# Substitutions in an antibody Fv modelled against an Amycolatopsis DUF3558 domain-containing protein

Target sequence (residues cited without a prefix): MLAPKVSQPLTNTAPYVTDPCSALPISEIEKVGGKVKGTSIAESIVGKSCQWTFDGSTGNVSGGFYAGNKRGLNSLYLENQAGRLSTFQPHAPVEGYPAVVYSAGDEGAGSCALAVGVRDDLTYTVNTQLRTGNPALADPCKMAEQIAAAEITRLKAAS

Starting Fv (heavy chain H: and light chain L:, each numbered sequentially): VH: QVQLKESGPGLVQPSQTLSLTCTVSGFYLTFTVINWVRQATGRGLEWMGGVDFLGDAYYNSALKSRLTITRDTSKSQVFLKMHSLQSEDTATYYCARINVRGIIAPTGMDAWGQGTTVTVSS VL: DIQMTQSPASLSASLGETVTIECRASEDVGNSLAWYQQKPGKSPQLLIYNADFLETGVPSRFSGSGSGTQYSLKINSLQSEDVASYFCQHYYGTVWTFGGGTKLELK

Here is the predicted structure of the unmutated complex.
Amino acid sequence: MLAPKVSQPLTNTAPYVTDPCSALPISEIEKVGGKVKGTSIAESIVGKSCQWTFDGSTGNVSGGFYAGNKRGLNSLYLENQAGRLSTFQPHAPVEGYPAVVYSAGDEGAGSCALAVGVRDDLTYTVNTQLRTGNPALADPCKMAEQIAAAEITRLKAAS
Amino acid sequence: QVQLKESGPGLVQPSQTLSLTCTVSGFYLTFTVINWVRQATGRGLEWMGGVDFLGDAYYNSALKSRLTITRDTSKSQVFLKMHSLQSEDTATYYCARINVRGIIAPTGMDAWGQGTTVTVSS
Amino acid sequence: DIQMTQSPASLSASLGETVTIECRASEDVGNSLAWYQQKPGKSPQLLIYNADFLETGVPSRFSGSGSGTQYSLKINSLQSEDVASYFCQHYYGTVWTFGGGTKLELK
């Protein structure tokens, strides 16, 4: 295992894996990204995420658990070791949890992907796609960190 | 430079198996979903299926019984195998990528190959 | 599977006109809805995702709208390079479908 071990695994994550919008009120997203035009649950072949779309076509941000991936952050460490990531940057802990900023390439300037290891077998991932007019455009990874911190704080309080 | 390129036979006979390869460059298959889409001449687009970064595949219900999609991340390749070809399978076959961060929140297919034409004739 | 019904199947319009293409889903797709443009002899290109979010590099004369089961693509001030086929597609869940397409031609 190349990734840091998660010493205080989050519990009771299952409701938020299946309903990923339920932990964060829209007001938490609006604090960092401006007015939210819409919120949706995106379901794909790899899991569910909450997607917040910003007014004025200035971007979107998503957050969700990687429920199908049983290797947690270690999957990113292994992909980096194999030379299959364009960027790989260990991040300061988010609410005490290990985190990584990463990219596979071709994501663009308003983009940041931050994965937070909440258990050895589970990550919470935030992805930004920001454009001209978004207040967070100058530092998309700060937005990702703030959203991940807010999610984890609420999950800790709910346990 | 994101590129996807389909390759395979242009002509196949009925009842045979189609094998196609999608080779990608300019990005890694890590955290990327690759789809196959086909289009018969003068017809619409048909989503055939896709494969995720864990190697799990998902299929159009009408094709599932004869379709297999796999990948080899070390070769940057995704494969399509479709059995029991019929004349109705004559089409241009595309591979396409979901946005590299769209795995958790998919955003449509933002990069497409040029397509490869497959003709099924006796 | 969720079915996508697209209308009209074909459309003729003059330069400078505004055109609207409709797409109806048999079930709510949660704004997981994309629009593609396909010029003759070319691969499709993503125009809009999440119902109303323009892909990078797409001209602002294109716009998307809708929610639930009803979605629209609007092209303001039609230009000659907009001659193409247009497809909607949902990406909700694990099985995806395209609409039947709309062929746009100049008068």
């Amino acid at each position: 295992m190349l990734a840091p071990k998660v010493s205080q695994p989050l519990t009771n994550t299952a409701p938020y894996v299946t309903d990923p919008c339920s932990a964060l009120p829209i007001s938490e997203i609006e604090k960092v990204g401006g007015k939210v035009k819409g919120t949706s649950i995106a379901e794909s072949i790899v899991g569910k995420s909450c997607q917040w779309t910003f007014d004025g076509s200035t971007g979107n941000v998503s957050g969700g658990f990687y429920a199908g991936n049983k290797r947690g952050l270690n999957s990113l460490y292994l992909e980096n070791q194999a030379g299959r990531l364009s960027t790989f940057q260990p991040h300061a802990p988010v609410e005490g949890y290990p985190a990584v900023v990463y990219s596979a390439g071709d994501e663009g300037a308003g983009s940041c992907a931050l994965a937070v290891g909440v258990r050895d077998d589970l990550t919470y991932t935030v992805n930004t796609q920001l454009r001209t007019g978004n207040p967070a455009l100058a530092d998309p990874c700060k937005m990702a960190e703030q959203i991940a911190a807010a999610e984890i704080t609420r999950l800790k309080a709910a346990s | 430079q994101v590129q996807l390129k389909e390759s395979g036979p242009g002509l196949v006979q009925p009842s045979q198996t189609l094998s196609l390869t999608c080779t990608v460059s300019g990005f890694y298959l890590t955290f990327t979903v690759i789809n196959w889409v086909r289009q018969a001449t003068g017809r619409g687009l048909e989503w055939m299926g896709g494969v995720d970064f864990l190697g799990d595949a998902y299929y159009n219900s009408a094709l599932k019984s004869r379709l297999t999609i796999t990948r080899d991340t070390s070769k940057s390749q995704v494969f399509l195998k479709m059995h029991s070809l019929q004349s109705e399978d004559t089409a241009t076959y595309y591979c396409a990528r979901i946005n590299v961060r769209g795995i958790i929140a998919p955003t449509g297919m933002d990069a497409w190959g040029q397509g490869t034409t497959v003709t099924v004739s006796s | 599977d969720i079915q996508m019904t697209q209308s009209p199947a074909s459309l003729s319009a003059s330069l400078g006109e505004t055109v609207t293409i409709e797409c109806r889903a048999s079930e709510d797709v949660g704004n997981s809805l994309a629009w593609y443009q396909q010029k003759p002899g070319k691969s499709p290109q993503l125009l809009i995702y999440n119902a109303d979010f323009l892909e990078t590099g797409v001209p602002s004369r294109f716009s998307g709208s809708g929610s639930g089961t009803q979605y629209s693509l609007k092209i303001n001030s039609l230009q000659s390079e907009d001659v193409a086929s247009y497809f909607c597609q949902h990406y909700y869940g694990t099985v995806w479908t395209f609409g039947g397409g709309t062929k746009l031609e100049l008068k």

Every structure and binding outcome here comes from computation rather than experiment.

## H:p.Asp52Ser, H:p.Arg97Ser, L:p.Phe53Leu, L:p.Leu54Tyr

This mutant is built from the starting Fv, the initial working design, and is predicted to bind much more weakly. It cannot be placed reliably on the target. Serine cannot keep the salt bridge from H:Arg97 to target Asp106, a plausible cost. The other substitutions alter H:Asp52 against Ile45, L:Phe53 against Gly59 and Arg131, and L:Leu54, whose backbone hydrogen-bonds to Arg131.

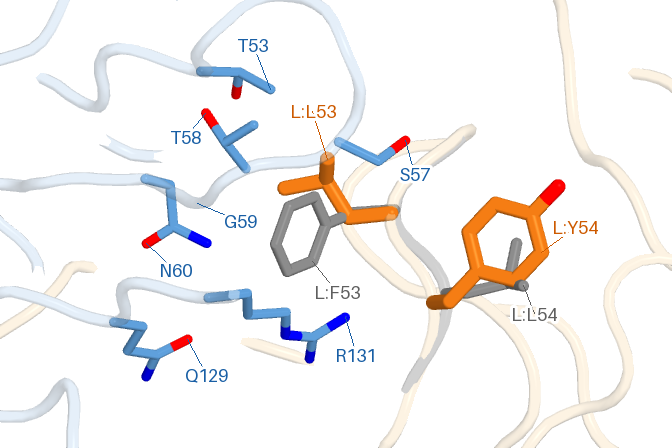
L:p.Phe53Leu and L:p.Leu54Tyr overlaid on the earlier pose near Gly59 and Arg131, with old side chains gray, new ones orange and target residues blue. Only one of the repeated predictions is pictured each time, with dashes for its possible hydrogen bonds; only those that persist from model to model count as bonds in the text.

## H:p.Tyr58His, H:p.Ile103Gly, H:p.Ala105Ser

Versus the working design, this mutant is probably a much stronger binder, and it is carried forward. In CDR-H3, H:Ser105 adds a hydroxyl that hydrogen-bonds to target Ser62, which alanine only grazed. H:Gly103 gives up packing on Tyr66, and H:His58 loosens contact with Ile45, while H:Leu54 gains packing on Ile45 and H:Pro106 on Ala42. A more flexible loop with a new polar anchor may seat better, although no substitution is isolated.

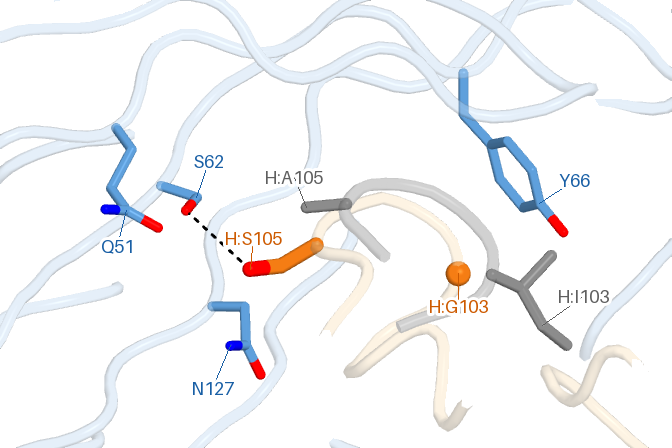
H:p.Ile103Gly and H:p.Ala105Ser near Ser62 and Tyr66, with the old binder overlaid on the new pose.

## H:p.Tyr28Arg, H:p.Gly103Ile, L:p.Ser32Arg, L:p.Tyr91Lys

Evaluated together, these substitutions give far weaker predicted binding than the working design, and no dependable pose. H:Tyr28 in CDR-H1 lay against target Arg84, Leu85, Ser86 and Ala104, so arginine here may be repelled by Arg84. The mutant also undoes the glycine at H:103 and puts positive charges at light-chain positions that only brushed the Glu43 strand.

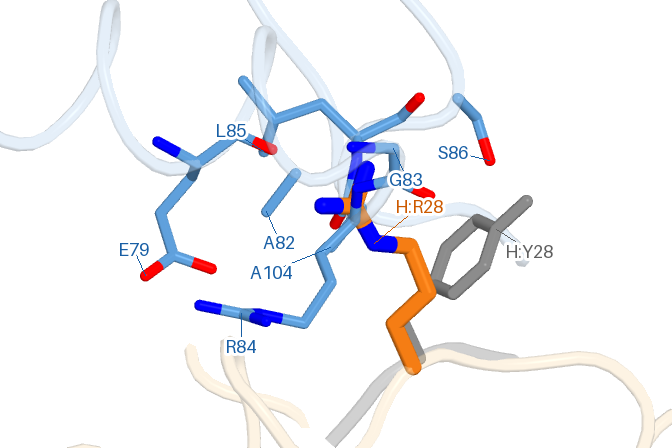
H:p.Tyr28Arg overlaid on the earlier pose near Arg84, Leu85 and Ala104.

## H:p.Phe53Tyr, H:p.Gly102Pro, H:p.Ile104Ala

The resulting mutant is expected to be a much looser binder than the working design. H:Ile104 covered target Ser49, Ser62, Gly63, Tyr66, Thr125 and Asn127. Alanine keeps the backbone hydrogen bond to Ser49 but packs only on Asn127, probably leaving this surface underfilled. H:Pro102 has a backbone bond to Asn127 in place of glycine's to Tyr102, and the bond from H:Ser105 to Ser62 disappears. A new hydrogen bond from H:Tyr53 to Tyr66 does not appear to compensate.

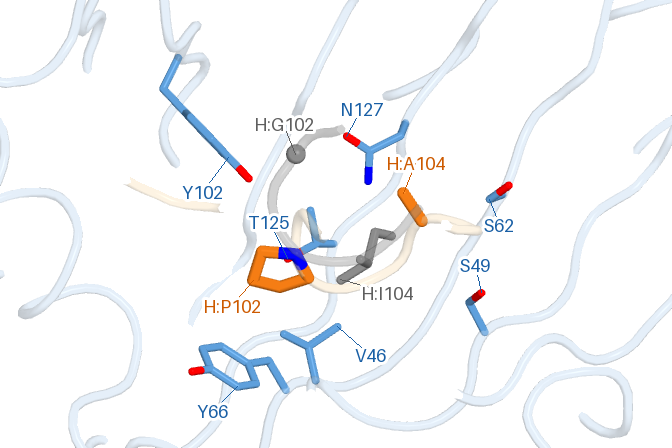
H:p.Ile104Ala and H:p.Gly102Pro near Ser49, Tyr66, Tyr102 and Asn127.

## H:p.Asp52His, H:p.Gly103Tyr, H:p.Ser105Thr, L:p.Thr94Lys

Built from the working design, this mutant is modelled as much the weaker binder. H:Tyr103 gains packing on target Tyr66, Leu76 and Tyr102, H:Thr105 keeps the Ser62 hydrogen bond, and H:His52 and L:Lys94 both rest on Ile45. Elsewhere, H:Val2 leaves Asp106, H:Tyr28 leaves Leu85 and H:Phe53 leaves Ile45. The added bulk may shift the heavy chain, but the contacts do not clearly explain so large a decline.

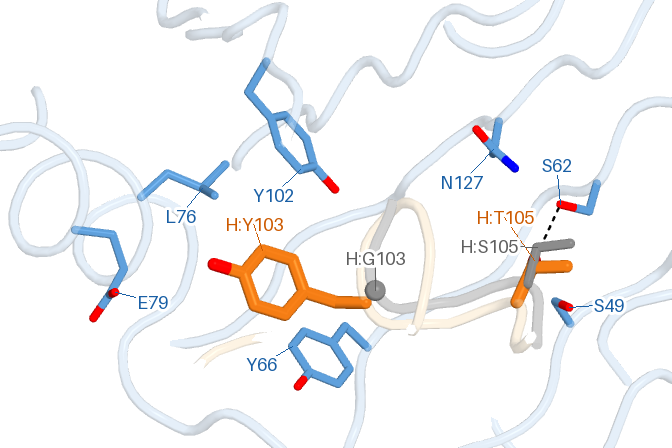
H:p.Gly103Tyr and H:p.Ser105Thr near Ser62, Tyr66, Leu76 and Tyr102.

## H:p.Ile104Ser, L:p.Gly30Ala, L:p.Leu54Val

Compared with the working design, this mutant probably binds far more weakly. H:Ser104 keeps the backbone bond to target Ser49 and adds hydrogen bonds to Tyr66, but its packing shrinks to Tyr66 alone. L:Ala30 remains marginal, and L:Val54 preserves the backbone bond to Arg131. As with alanine at H:104, the likely cost is lost nonpolar coverage, which extra hydrogen bonds seem unable to replace.

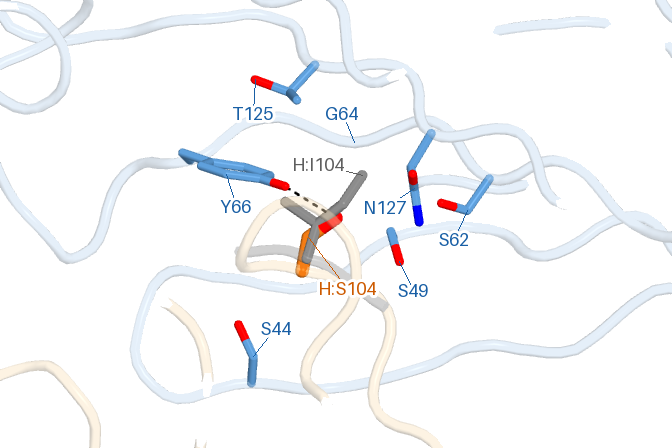
H:p.Ile104Ser near Ser49, Tyr66, Thr125 and Asn127.

## H:p.Ile34Val, H:p.Asn99Arg, L:p.Thr94Lys

On evaluation, this mutant is predicted to bind more strongly, and it becomes the working design. H:Asn99 had no stable contact, whereas the longer arginine reaches the backbone of target Asp106, bringing positive charge to an acidic loop. L:Lys94 packs on Ile45, which threonine only skimmed, and H:Val34 stays off the target. H:Ser105 gains a hydrogen bond to Asn127, though H:Phe31 loses Leu85. The arginine is a plausible contributor but is not tested alone.

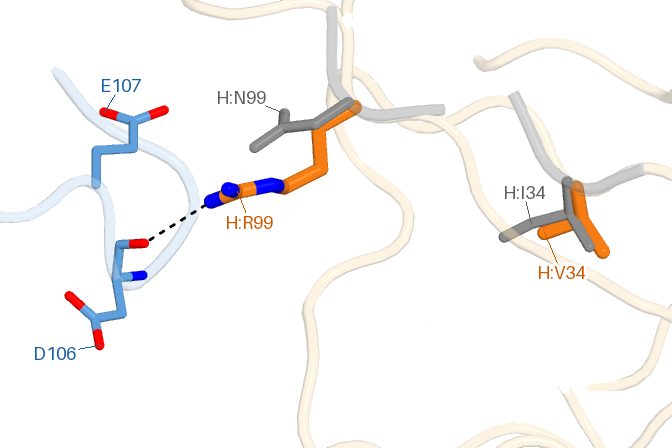
H:p.Asn99Arg and H:p.Ile34Val, with target Asp106 and Glu107.

## H:p.Arg99Thr, H:p.Ser105Leu, H:p.Pro106Met, L:p.Phe53Leu

This combination yields a much looser predicted binder than the working design, with an uncertain placement. Threonine is probably too short to reach target Asp106, and H:Leu105 has no hydroxyl for Ser62 and Asn127. The mutant also replaces the rigid proline against Ala42 and the light-chain aromatic ring against Gln129 and Arg131. Any of these could matter.

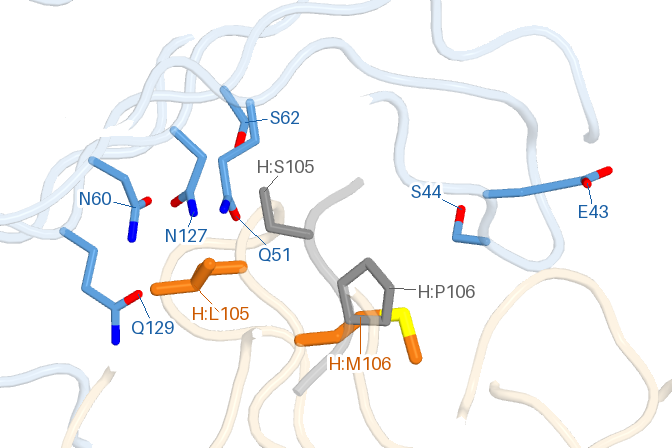
H:p.Ser105Leu and H:p.Pro106Met overlaid on the earlier pose near Ser44, Ser62 and Asn127.

## H:p.Tyr28Val, H:p.Arg101Gly, L:p.Gly93Tyr

Derived from the working design, this mutant has far lower predicted affinity and no well-defined pose. Valine offers less surface than tyrosine to the target's Arg84 loop. Glycine removes the H:Arg101 side chain, which hydrogen-bonded to Ser111 and lay against Gln129. L:Tyr93 may also crowd Glu43, where glycine made only light contact.

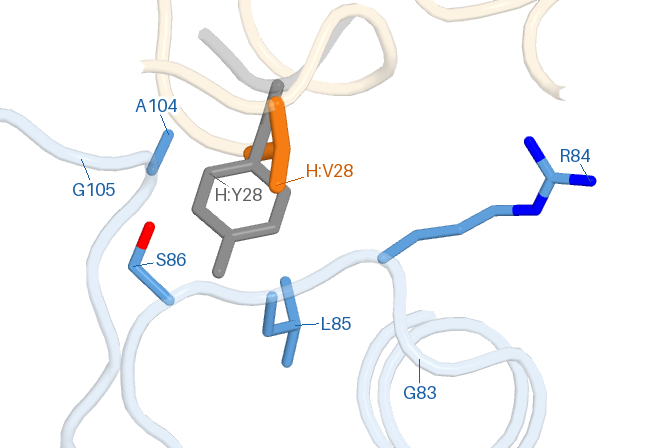
H:p.Tyr28Val near Arg84, Leu85, Ser86 and Ala104.

## H:p.Phe53Trp, H:p.Gly102Tyr, L:p.Thr56Tyr

Versus the working design, this mutant is probably a much weaker binder. The model finds no convincing placement for it. H:Gly102 hydrogen-bonded through its backbone to target Tyr102, a close approach that may leave no room for a ring. H:Trp53 enlarges a residue already against Ile45 and Val46, while L:Thr56 had no lasting contact to lose.

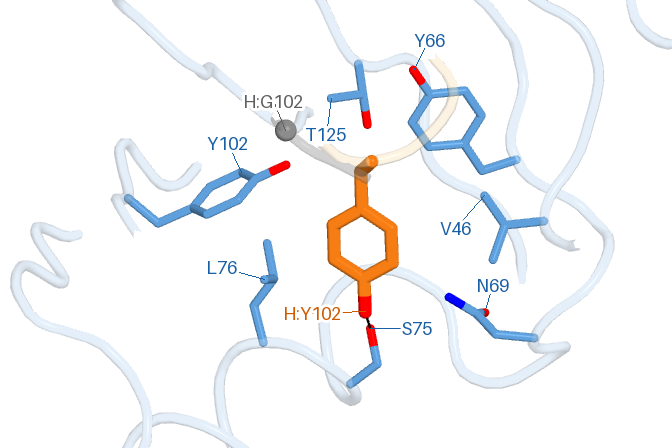
H:p.Gly102Tyr near target Tyr66, Leu76 and Tyr102.

## H:p.Gly102Val, H:p.Pro106Val, L:p.Lys94Asp

Evaluated against the working design, this mutant is expected to bind far more weakly, and its pose is unresolved. Branched valine restricts the backbone at H:102, which may disturb the bond to target Tyr102. H:Val106 removes the proline ring from Ala42, and L:Asp94 replaces the long side chain on Ile45 with a short acid near Glu43.

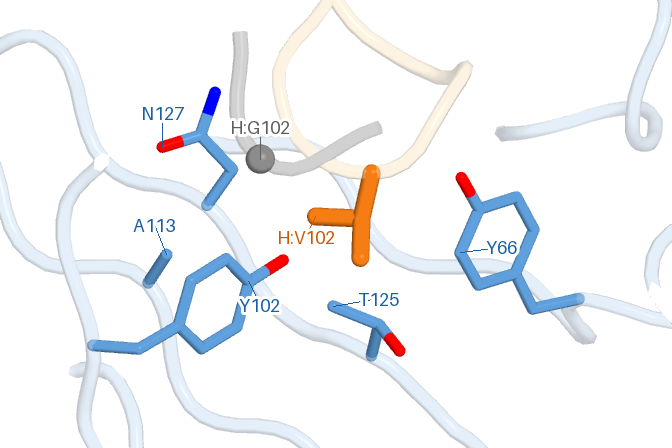
H:p.Gly102Val near target Tyr66, Tyr102 and Thr125.

## H:p.Arg99Leu, H:p.Gly102Lys, L:p.Phe53Trp

These substitutions produce a much looser computed binder than the working design, without a trustworthy pose. Leucine cannot supply arginine's hydrogen bond to target Asp106, and L:Trp53 enlarges the ring facing Gln129 and Arg131. Lysine joins proline, tyrosine and valine as H:102 replacements found in weaker mutants. This suggests a preference for glycine, although each came with other changes.

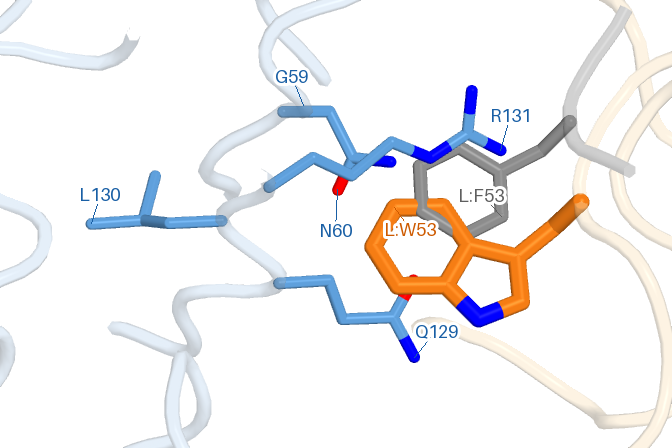
L:p.Phe53Trp near Gly59, Gln129 and Arg131.

## H:p.Phe31Leu, L:p.Tyr49Leu, L:p.Phe53Trp

Built from the working design, this mutant is predicted to be far weaker. H:Phe31 sat against target Tyr66, Tyr102 and Ala104, whereas leucine holds no stable contact there. Framework L:Leu49 loses tyrosine's hydrogen bond and most of its contact with Gln129, while L:Trp53 retains packing on Gln129 and Arg131. Contacts with Ala42 and Ser40 also lapse. Removing the CDR-H1 ring from a largely aromatic patch is a plausible cause.

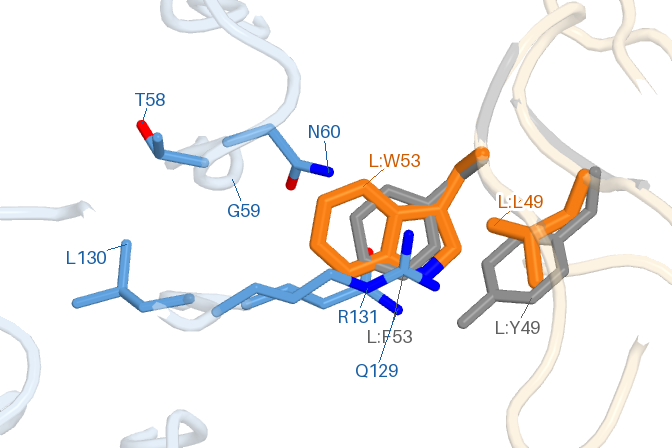
L:p.Phe53Trp and L:p.Tyr49Leu near Gln129 and Arg131.

## H:p.Ile104Lys, L:p.Leu54Gly, L:p.Tyr92Lys

Relative to the working design, this mutant probably binds much more weakly. Its position on the target is indeterminate. H:Lys104 would bury a charge on the uncharged surface that isoleucine covered around target Ser49 and Thr125. L:Lys92 removes the ring against Ala42 and Glu43, and L:Gly54 may loosen the backbone that bonded to Arg131.

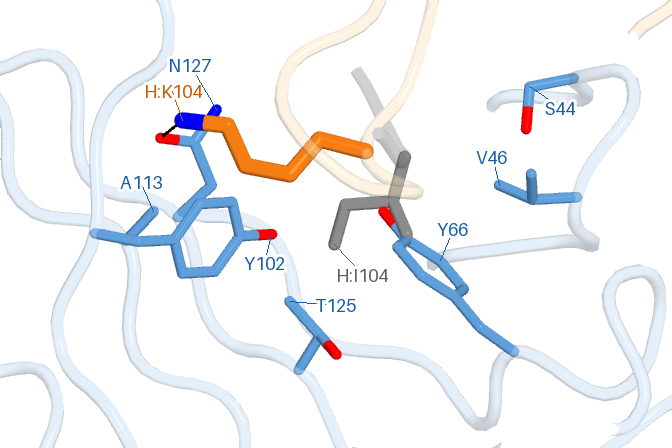
H:p.Ile104Lys near Val46, Tyr66, Thr125 and Asn127.

## H:p.Asp52Ile, L:p.Ser32Ala, L:p.Gly93Arg

When evaluated, this mutant shows much weaker predicted binding than the working design. H:Ile52 packs on target Ile45 as aspartate did, and L:Ala32 loses a faint contact with Ala42. L:Arg93 lies against Glu43 without forming a salt bridge. Nearby, H:Leu54 leaves Ile45, H:Pro106 leaves Ala42 and L:Asn31 leaves Ser40, suggesting a poorer fit along this stretch despite apparently complementary chemistry.

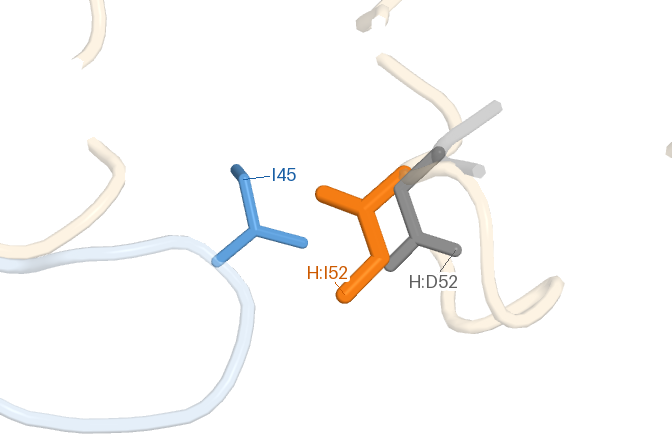
H:p.Asp52Ile beside Ile45.

## H:p.Tyr28Phe, H:p.Phe53Gly, H:p.Pro106Glu, L:p.Lys94Arg

The resulting mutant is modelled as a far looser binder than the working design. H:Phe28 retains only target Arg84 from tyrosine's broader footprint, and H:Gly53 and L:Arg94 merely graze Ile45. H:Glu106 packs on Ser44, whereas proline met Ala42. Hydrogen bonds from H:Thr30 to the Arg84 backbone and from H:Ser105 to Asn127 also vanish, so the decline may reflect accumulated losses.

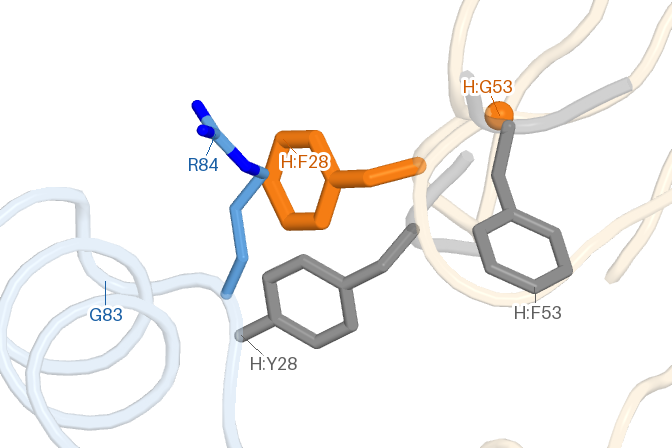
H:p.Tyr28Phe and H:p.Phe53Gly with target Gly83 and Arg84, the old binder overlaid on the new pose.

## H:p.Thr32Val, H:p.Phe53Pro, H:p.Ile98Met, L:p.Tyr49Leu

Built from the working design, this mutant is predicted to be the stronger binder, and it is retained. None of the new side chains makes a firm contact. H:Val32 and H:Met98 stay off the target, H:Pro53 trades packing on Ile45 and Val46 for light contact with Val46 and Tyr66, and L:Leu49 again loses the Gln129 hydrogen bond.

H:Phe31, however, leaves target Tyr102 and gains Glu79, Arg84 and Leu85, so the benefit may come indirectly from reshaped loops. Neither a ring at H:53 nor tyrosine at L:49 appears essential in this setting, which makes L:p.Tyr49Leu a less likely cause of the earlier decline.

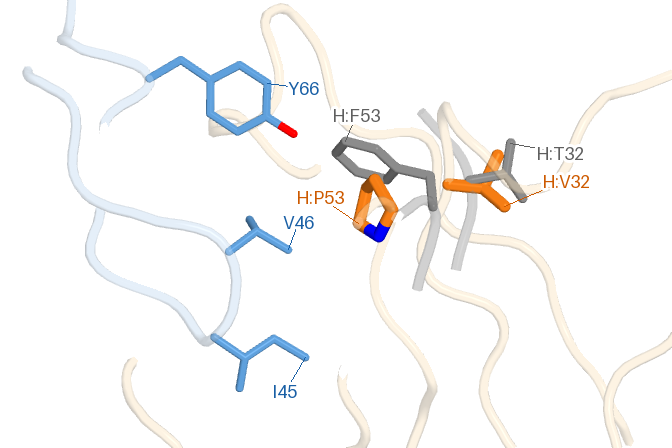
H:p.Phe53Pro and H:p.Thr32Val, with target Ile45, Val46 and Tyr66.

## Final design and target preferences

The last mutant is the best design overall, with a confidently modelled interface and much stronger predicted binding than the start. It carries H:p.Thr32Val, H:p.Ile34Val, H:p.Phe53Pro, H:p.Tyr58His, H:p.Ile98Met, H:p.Asn99Arg, H:p.Ile103Gly, H:p.Ala105Ser, L:p.Tyr49Leu and L:p.Thr94Lys.

Final sequence: VH: QVQLKESGPGLVQPSQTLSLTCTVSGFYLTFVVVNWVRQATGRGLEWMGGVDPLGDAHYNSALKSRLTITRDTSKSQVFLKMHSLQSEDTATYYCARMRVRGGISPTGMDAWGQGTTVTVSS VL: DIQMTQSPASLSASLGETVTIECRASEDVGNSLAWYQQKPGKSPQLLILNADFLETGVPSRFSGSGSGTQYSLKINSLQSEDVASYFCQHYYGKVWTFGGGTKLELK

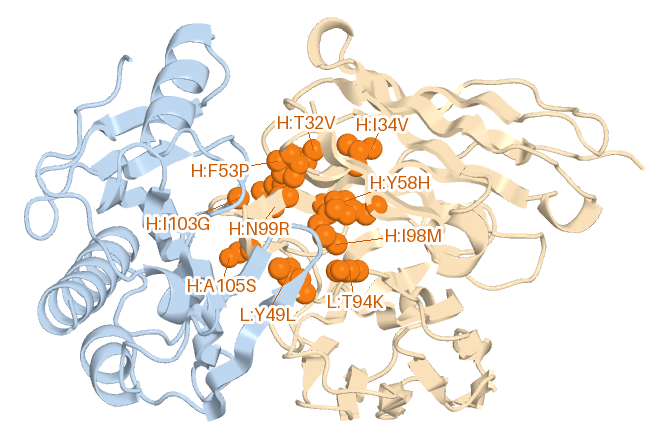
The final complex, with the target pale blue, the binder pale orange and side chains that differ from the start as orange spheres.

Because substitutions always come in groups, preferences at single positions are inferences. The predictions favor a CDR-H3 that fits closely against the target's sheet. It has glycine at H:102 and H:103, a bulky nonpolar isoleucine at H:104 over Ser49, Gly64 and Tyr66, a small hydroxyl at H:105 for Ser62, and proline at H:106. Arginines at H:97 and H:99 both form salt bridges with Asp106 in the final model, while H:Arg101 packs on Glu107 and hydrogen-bonds to Ser111.

Around this loop, the predictions favor aromatic rings: H:Tyr28 and H:Phe31 at the target's Arg84 loop, L:Phe53 against Gln129 and Arg131, and L:Tyr92 against Glu43. H:Val33, H:His58 and L:Trp96 pack on Ile45, L:Asp52 pairs with Lys37, and L:Gly93 makes backbone hydrogen bonds with Glu43 and Ile45.

The predictions argue against adding side chains at H:102, H:103 or L:93, shrinking or charging H:104, removing the CDR-H3 arginines, and replacing the CDR-H1 aromatics.